# Substitutions in a minibinder against a phage head closure protein

The target is a phage head closure protein from the Rhizobium/Agrobacterium group.

Target sequence: MPDPGRMTARLTLEQPVNEPDGQGGVSQGWQAVATLWALIEPQSFTREERGEAEIATIDQAVTIRFRTDVARGHRLVKGTRILAVRALRDPDETKRFLLLDCEEEVR

Starting binder sequence: GLIFSTYEEAEKVFFRSLRLLVSGKVSEEEKEILLSNLKDAIRYLRRQDPNPDFIAEDVRLNAEYYPNPYTKYIIKAVREVFSEPQ

Predicted starting complex, target first:
């Protein structure tokens, strides 16, 4: 059972939106839909080479209070950090918490 | 009341006040000060966020997770602030 007193990281939840690209089409944008406090716990990291660059990917377990407006494909933003929501579940099925499996790329 | 210059200042007071209140180990005099500080922090944080309901839910979650003699006062404090006009 996560300790809600540890949920002190402030994140912005963003949902994907289609935006006009000025060329008659659309491009992927983001709309802030909520601010929340979370516990962020790194689970694993993987380094890979992409061309001559090296990219680190961190799996982040993010615990927030239960809510129904979070989905796969949303992202969590903390300053310049972006955590992509890949999966979610109610970890104890009490409708108190959501556990988000997130992926964060860092350089 | 307390005056905050940044969101982070209000967050620190919020989390410290809430932690001490849910511990149940502060005196009645300290409890009144902490409730006042908590309310001041909540007012500031509420004005800064476009969707502030998570603040009230966080207070309720902490107060219910850590049952203590001050739980009813903590819940009342957050309810009072959220009943105020913005």
């Amino acid at each position: 059972m996560p300790d809600p007193g540890r949920m002190t990281a402030r994140l912005t939840l963003e949902q994907p939106v289609n935006e006009p690209d000025g060329q008659g089409g659309v491009s992927q944008g983001w709309q802030a839909v909520a601010t929340l406090w979370a516990l962020i716990e790194p689970q694993s990291f993987t380094r890979e080479e992409r061309g001559e660059a090296e990219i680190a990917t961190i799996d982040q377990a993010v615990t927030i209070r239960f809510r129904t407006d979070v989905a796969r494909g949303h992202r969590l933003v903390k300053g310049t950090r972006i955590l992509a929501v890949r999966a979610l579940r109610d970890p104890d099925e009490t409708k108190r918490f959501l556990l988000l499996d997130c992926e964060e790329e860092v350089r | 009341g307390l005056i905050f210059s940044t969101y982070e200042e209000a967050e620190k007071v919020f989390f410290r006040s809430l932690r001490l209140l849910v511990s149940g180990k502060v005196s009645e005099e300290e409890k009144e000060i902490l409730l006042s500080n908590l309310k001041d922090a909540i007012r500031y944080l509420r004005r800064q966020d476009p969707n502030p309901d998570f603040i009230a839910e966080d207070v309720r979650l902490n107060a219910e997770y850590y049952p203590n003699p001050y739980t009813k006062y903590i819940i009342k404090a957050v309810r009072e602030v959220f009943s105020e006009p913005q």

Every structure and every effect on binding described here is computed rather than measured.

## D58Y

Problem: Is D58Y, in the binder's third helix, predicted to strengthen binding?

Solution: Yes, predicted binding is far stronger than at the start, and this variant becomes the baseline. D58 rests against target W37. Y58 keeps that contact, packs against target M7 and hydrogen-bonds to the backbone of target P4 and M7. The gain need not come from these additions, since the substitution also removes a negative charge that may be costly to bury beside a tryptophan.

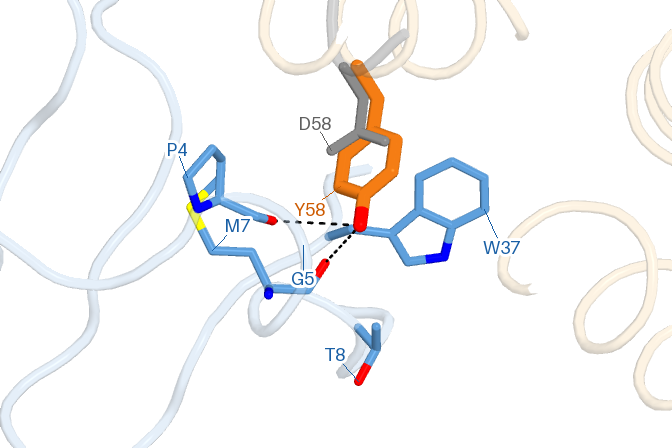
D58Y beside target P4, M7 and W37, with the old side chain gray, the new one orange and target residues blue. Only one of the repeated predictions is pictured each time, with dashes for its possible hydrogen bonds; the text follows the consensus of the predictions, so the two can differ.

## F15I

Problem: In your view, should F15I, in the first helix, make the binder stick better?

Solution: No, predicted binding is much worse, so the baseline stays. F15 lies against target T8 and W37, and with isoleucine the binder cannot be placed reliably. A shorter, branched side chain probably cannot cover this surface as the flat ring does.

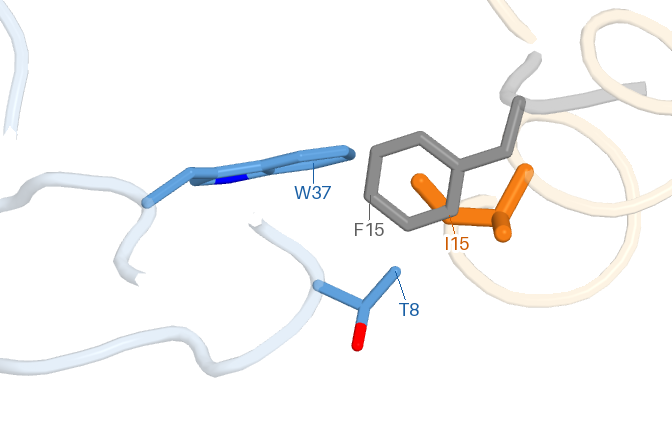
F15I with target T8 and W37.

## F15Y

Problem: True or false: the F15Y variant is expected to outperform the baseline.

Solution: False, it is predicted to underperform badly and is set aside. Tyrosine retains the ring that meets target T8 and W37, yet no dependable bound arrangement emerges. The added hydroxyl may lack room or a hydrogen-bonding partner.

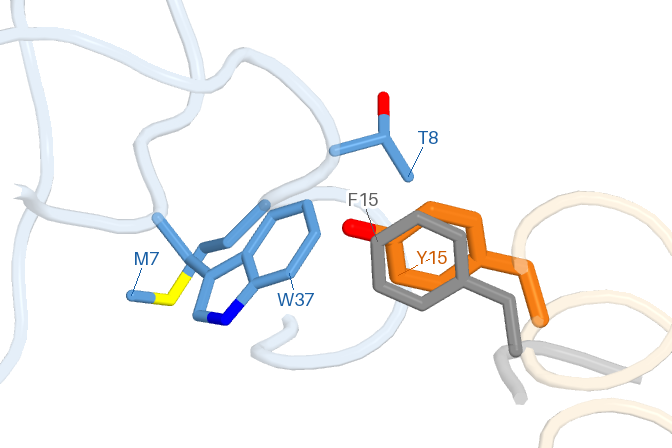
F15Y near target M7, T8 and W37.

## L45K

Problem: Does L45K, in the second helix, strengthen modelled binding?

Solution: No, modelled binding gets far weaker, and L45 stays. The leucine sits against target W37, whereas the lysine variant has no convincing position on the target. Burying a charge in the hydrophobic patch around that tryptophan is the likely cost.

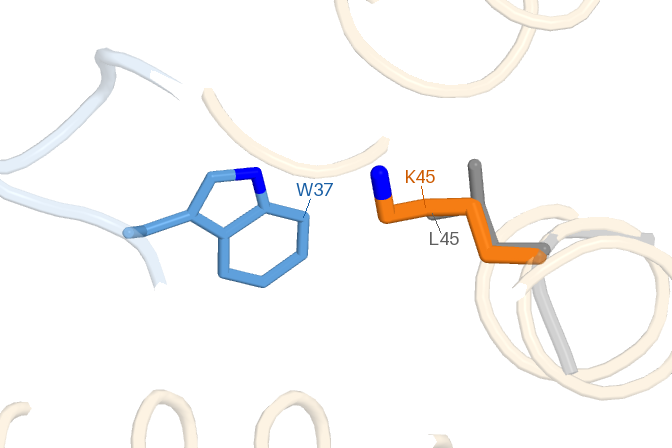
L45K overlaid on the baseline's pose, with target W37.

## F15S

Problem: Would you expect F15S to help the binder hold the target?

Solution: No, it makes computed binding much worse, and the baseline stands. The phenylalanine's packing against target T8 and W37 gives way to an uncertain complex. Serine is presumably too small and polar to replace the ring.

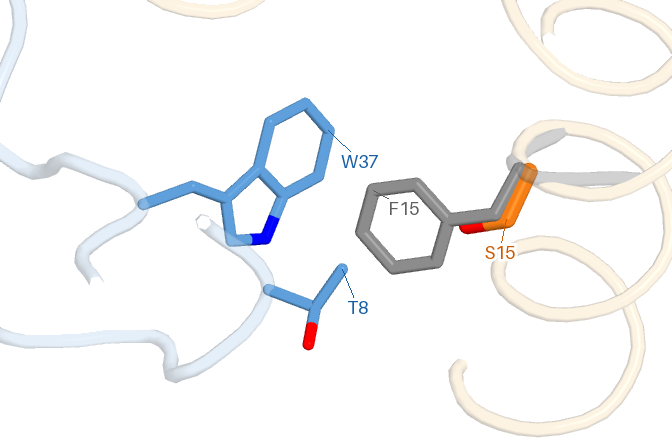
F15S superimposed on the baseline's pose, beside target T8 and W37.

## L61I

Problem: True or false: L61I, in the third helix, would beat the baseline in predicted binding.

Solution: False, it is predicted to fall far behind, so L61 is kept. The leucine touches target P4 and R65, and isoleucine adds target F97 to these. Elsewhere, binder R19 and Y58 gain contacts with target G5, binder Y65 trades target F97 for M1, and binder Y66 loses target P4. These shifts do not explain so large a drop. Isoleucine's branching near the backbone may suit this helix less well.

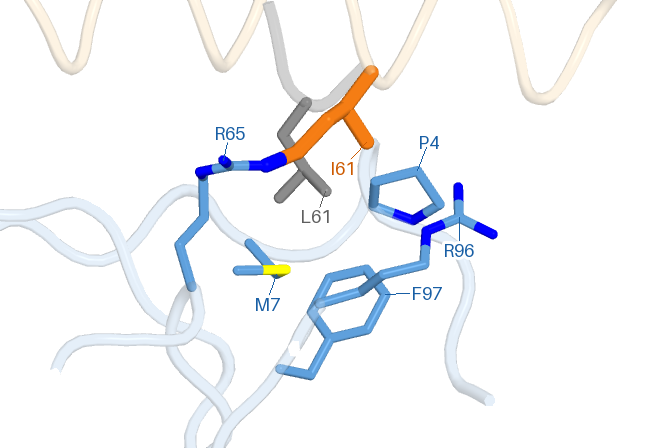
L61I among target P4, R65, R96 and F97.

## Y66N

Problem: Is Y66N, in the loop after the third helix, expected to strengthen binding?

Solution: Yes, predicted binding is stronger, and Y66N joins D58Y in the baseline. Y66 hydrogen-bonds to target D3 and lies against target D3 and P4, while N66 makes no lasting contact. Binder L61 gains packing with target R96, and binder E11 loses packing with target W37. The contacts offer no clear reason for the gain, but they show that a hydrogen bond is not always worth keeping.

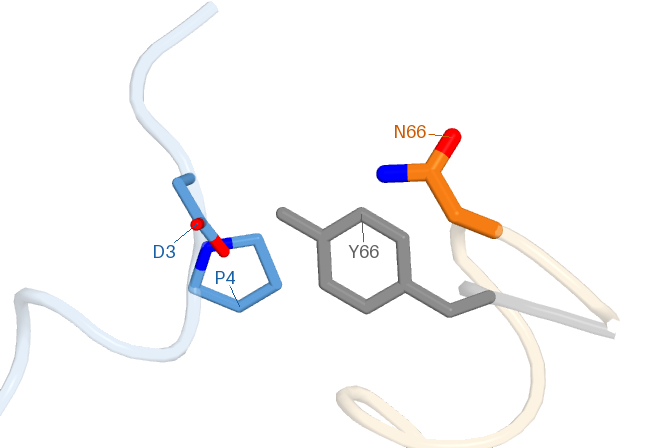
Y66N with target D3 and P4.

## Y7Q and E11K

Problem: What is your view: should Y7Q and E11K, both in the first helix, make the binder stick better?

Solution: No, the pair makes predicted binding far worse, and neither is kept. In the baseline, binder Y7 leans on target R10 and binder E11 hydrogen-bonds to target W37. The variant's placement is too uncertain to assign contacts. Lysine may be repelled by the positive target R10, although the two substitutions are not tested separately.

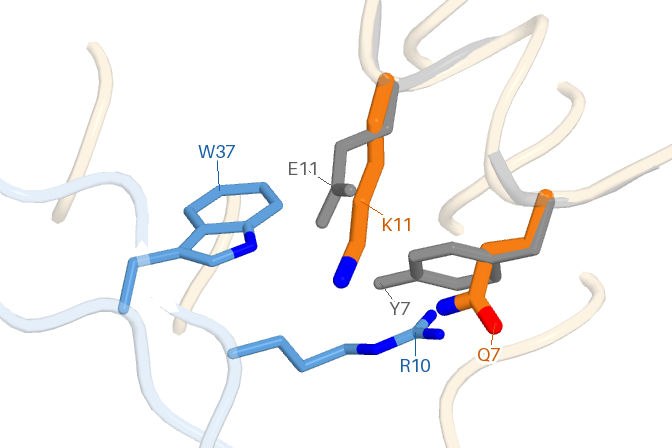
E11K and Y7Q laid over the baseline's pose, with target R10 and W37.

## Y7V and F54W

Problem: True or false: a variant with Y7V in the first helix and F54W in the third is expected to outperform the baseline.

Solution: True, it is predicted to bind better, and both substitutions enter the baseline. Binder V7 touches target R10, as the tyrosine does. W54 keeps the phenylalanine's contacts with target T35 and W37 and also reaches L36. Binder E11 gains a salt bridge to target R10 and packing with W37, while binder D49 loses a hydrogen bond to target T35. The larger ring may cover the strand better, or valine may leave E11 more room, but neither substitution can be credited alone.

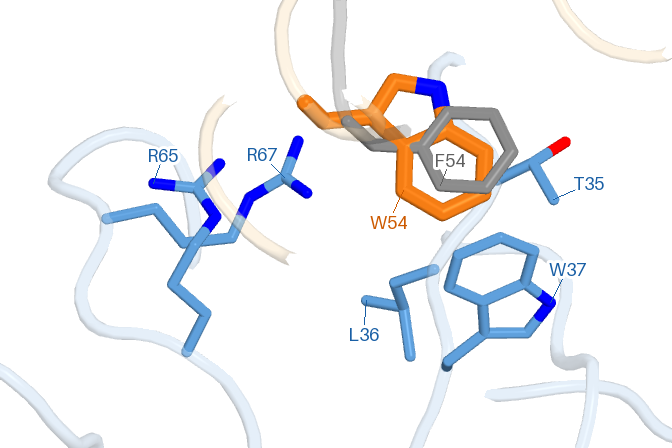
F54W near target T35, L36 and W37.

## N62D

Problem: Does N62D, in the third helix, strengthen computed binding?

Solution: No, computed binding weakens sharply, and N62 stays. The asparagine touches target P4 and hydrogen-bonds to the backbone of target G5, whereas aspartate yields no trustworthy complex. The two have similar shapes, so the likely trouble is the new charge or the loss of the amide's hydrogen-bond donor.

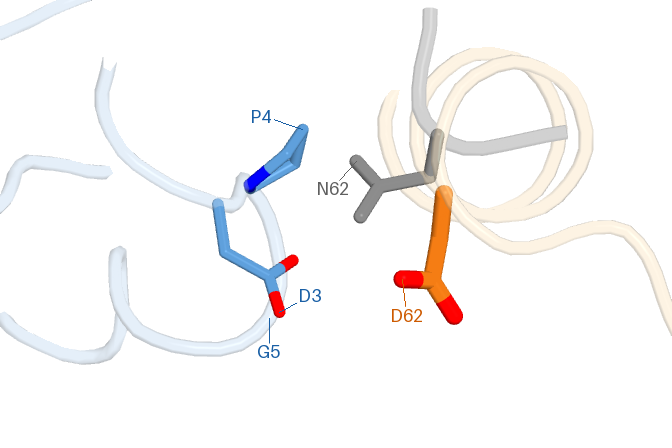
N62D beside target D3, P4 and G5.

## Y65L

Problem: Would you expect Y65L, in the binder's third helix, to improve its grip?

Solution: No, predicted binding stays roughly where it is, and the baseline keeps Y65. Leucine preserves the tyrosine's contacts with target P4, R96 and F97 and adds target M1. Hydrophobic bulk seems to be enough here, with no need for a ring or hydroxyl.

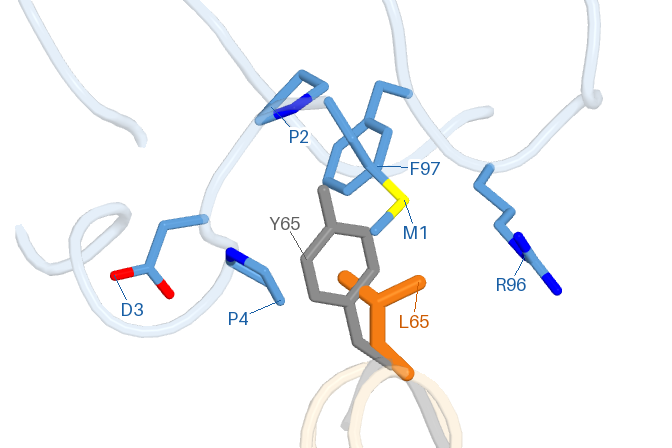
Y65L among target M1, P4, R96 and F97.

## F15N and N62Y

Problem: True or false: F15N with N62Y would surpass the baseline in modelled binding.

Solution: False, modelled binding is far poorer, and the pair is dropped. Binder F15 normally meets target T8 and W37, and binder N62 meets target P4 and G5, but this variant has no well-defined binding mode. A polar group replaces a packing ring, and a bulky ring replaces a compact amide. Either could be responsible.

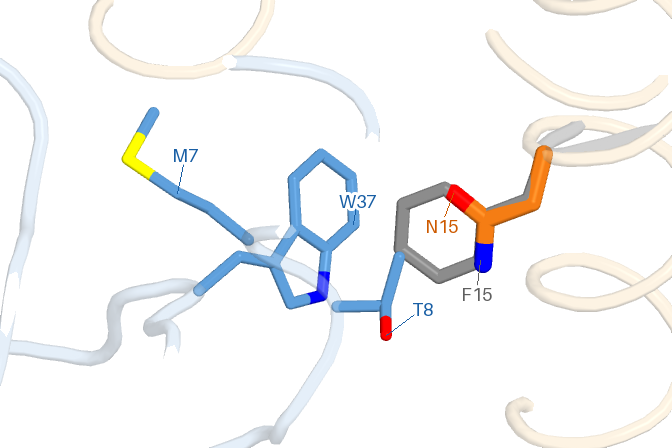
F15N placed on the baseline's pose, with target M7, T8 and W37.

## R47K

Problem: Is R47K, in the second helix, predicted to tighten binding?

Solution: No, predicted binding stays about the same, and R47 remains. Neither side chain keeps in contact with the target, and both are positively charged, so the interface probably feels little difference.

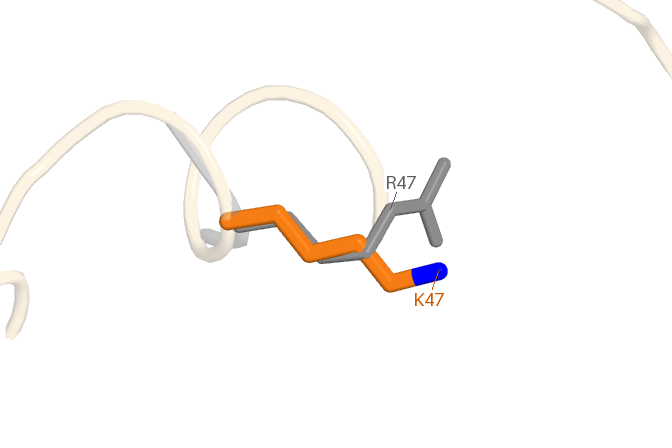
R47K, with no target residue near enough to be drawn.

## F15T and L61I

Problem: In your judgment, should F15T with L61I make the binder stick better?

Solution: No, expected binding is much worse, so the baseline holds. Binder F15 covers target T8 and W37, and binder L61 touches target P4, R65, R96 and F97. With both replaced, the binder's position is unresolved. L61I is already unfavorable alone on an earlier baseline, and losing the ring may add to the harm.

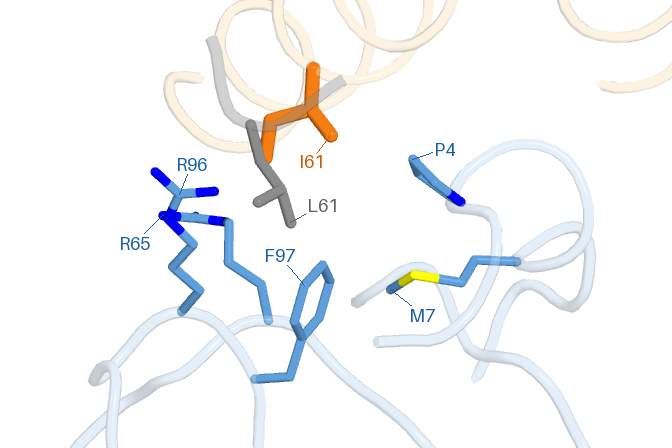
L61I with target P4, M7, R65, R96 and F97.

## Y58S

Problem: True or false: the Y58S variant is predicted to outperform the baseline.

Solution: False, the two roughly tie in predicted binding, and Y58 is retained. Serine still touches target W37 but gives up the packing against target M7 and the backbone hydrogen bonds to target P4 and M7. Those contacts appear dispensable in this baseline, which suggests that D58Y helps mainly by removing the aspartate.

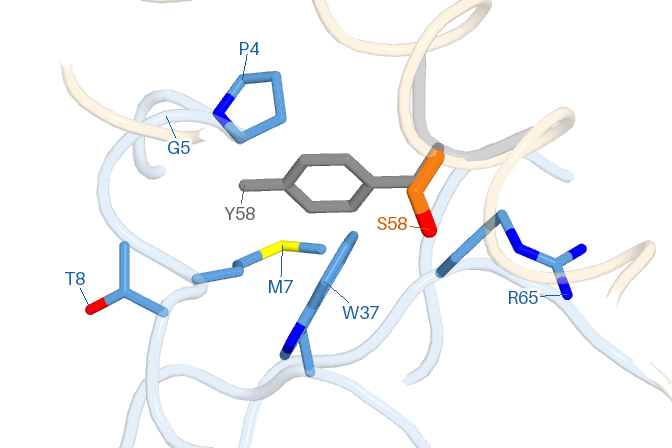
Y58S near target P4, M7 and W37.

## F15L and L61S

Problem: Do F15L and L61S together strengthen modelled binding?

Solution: No, modelled binding gets far weaker, and the baseline is unchanged. No reliable complex replaces the one in which binder F15 meets target T8 and W37 and binder L61 meets target P4, R65, R96 and F97. Both substitutions remove nonpolar surface, a plausible cause, though their shares are unknown.

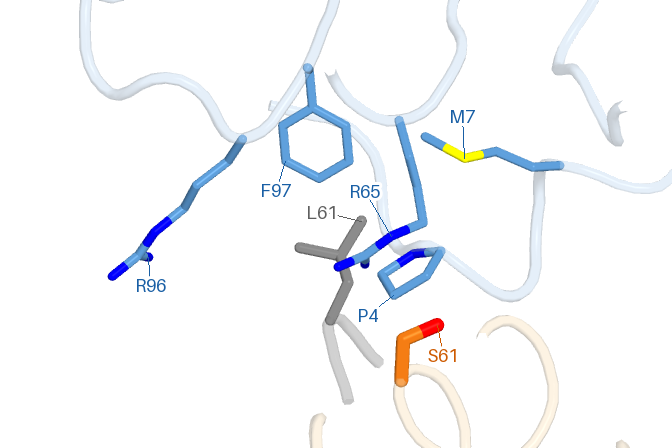
L61S beside target P4, R65, R96 and F97.

## What this target wants from a binder

The best design carries Y7V, F54W, D58Y and Y66N, and is predicted to bind far better than the start.

Final binder sequence: GLIFSTVEEAEKVFFRSLRLLVSGKVSEEEKEILLSNLKDAIRYLRRQDPNPDWIAEYVRLNAEYNPNPYTKYIIKAVREVFSEPQ

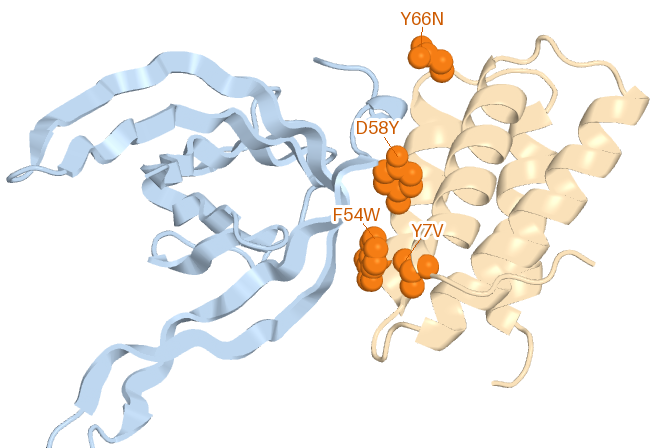
The whole final complex, with the target pale blue, the binder pale orange and the side chains that differ from the start as orange spheres.

The predictions favor a hydrophobic cradle for target W37, built from binder F14, F15, L45, W54, I55 and Y58. Position 15 calls for phenylalanine, as even tyrosine fares poorly. Position 58 accepts uncharged side chains as different as tyrosine and serine. Aspartate at 58 and lysine at 45 are both disfavored.

Near target R10 and the strand bearing W37, the predictions favor binder V7 and W54 as a pair, with E11 supplying a salt bridge. The combination of Q7 and K11 is one to avoid.

Around target P4 and G5, they favor a neutral amide at binder position 62 over its charged counterpart, and leucine over isoleucine at 61. Binder position 65 takes either tyrosine or leucine, while position 66 does better with asparagine than with a tyrosine that reaches the target. Avoid assuming that a similar side chain is a safe one: F15Y, L61I and N62D all carry large predicted losses.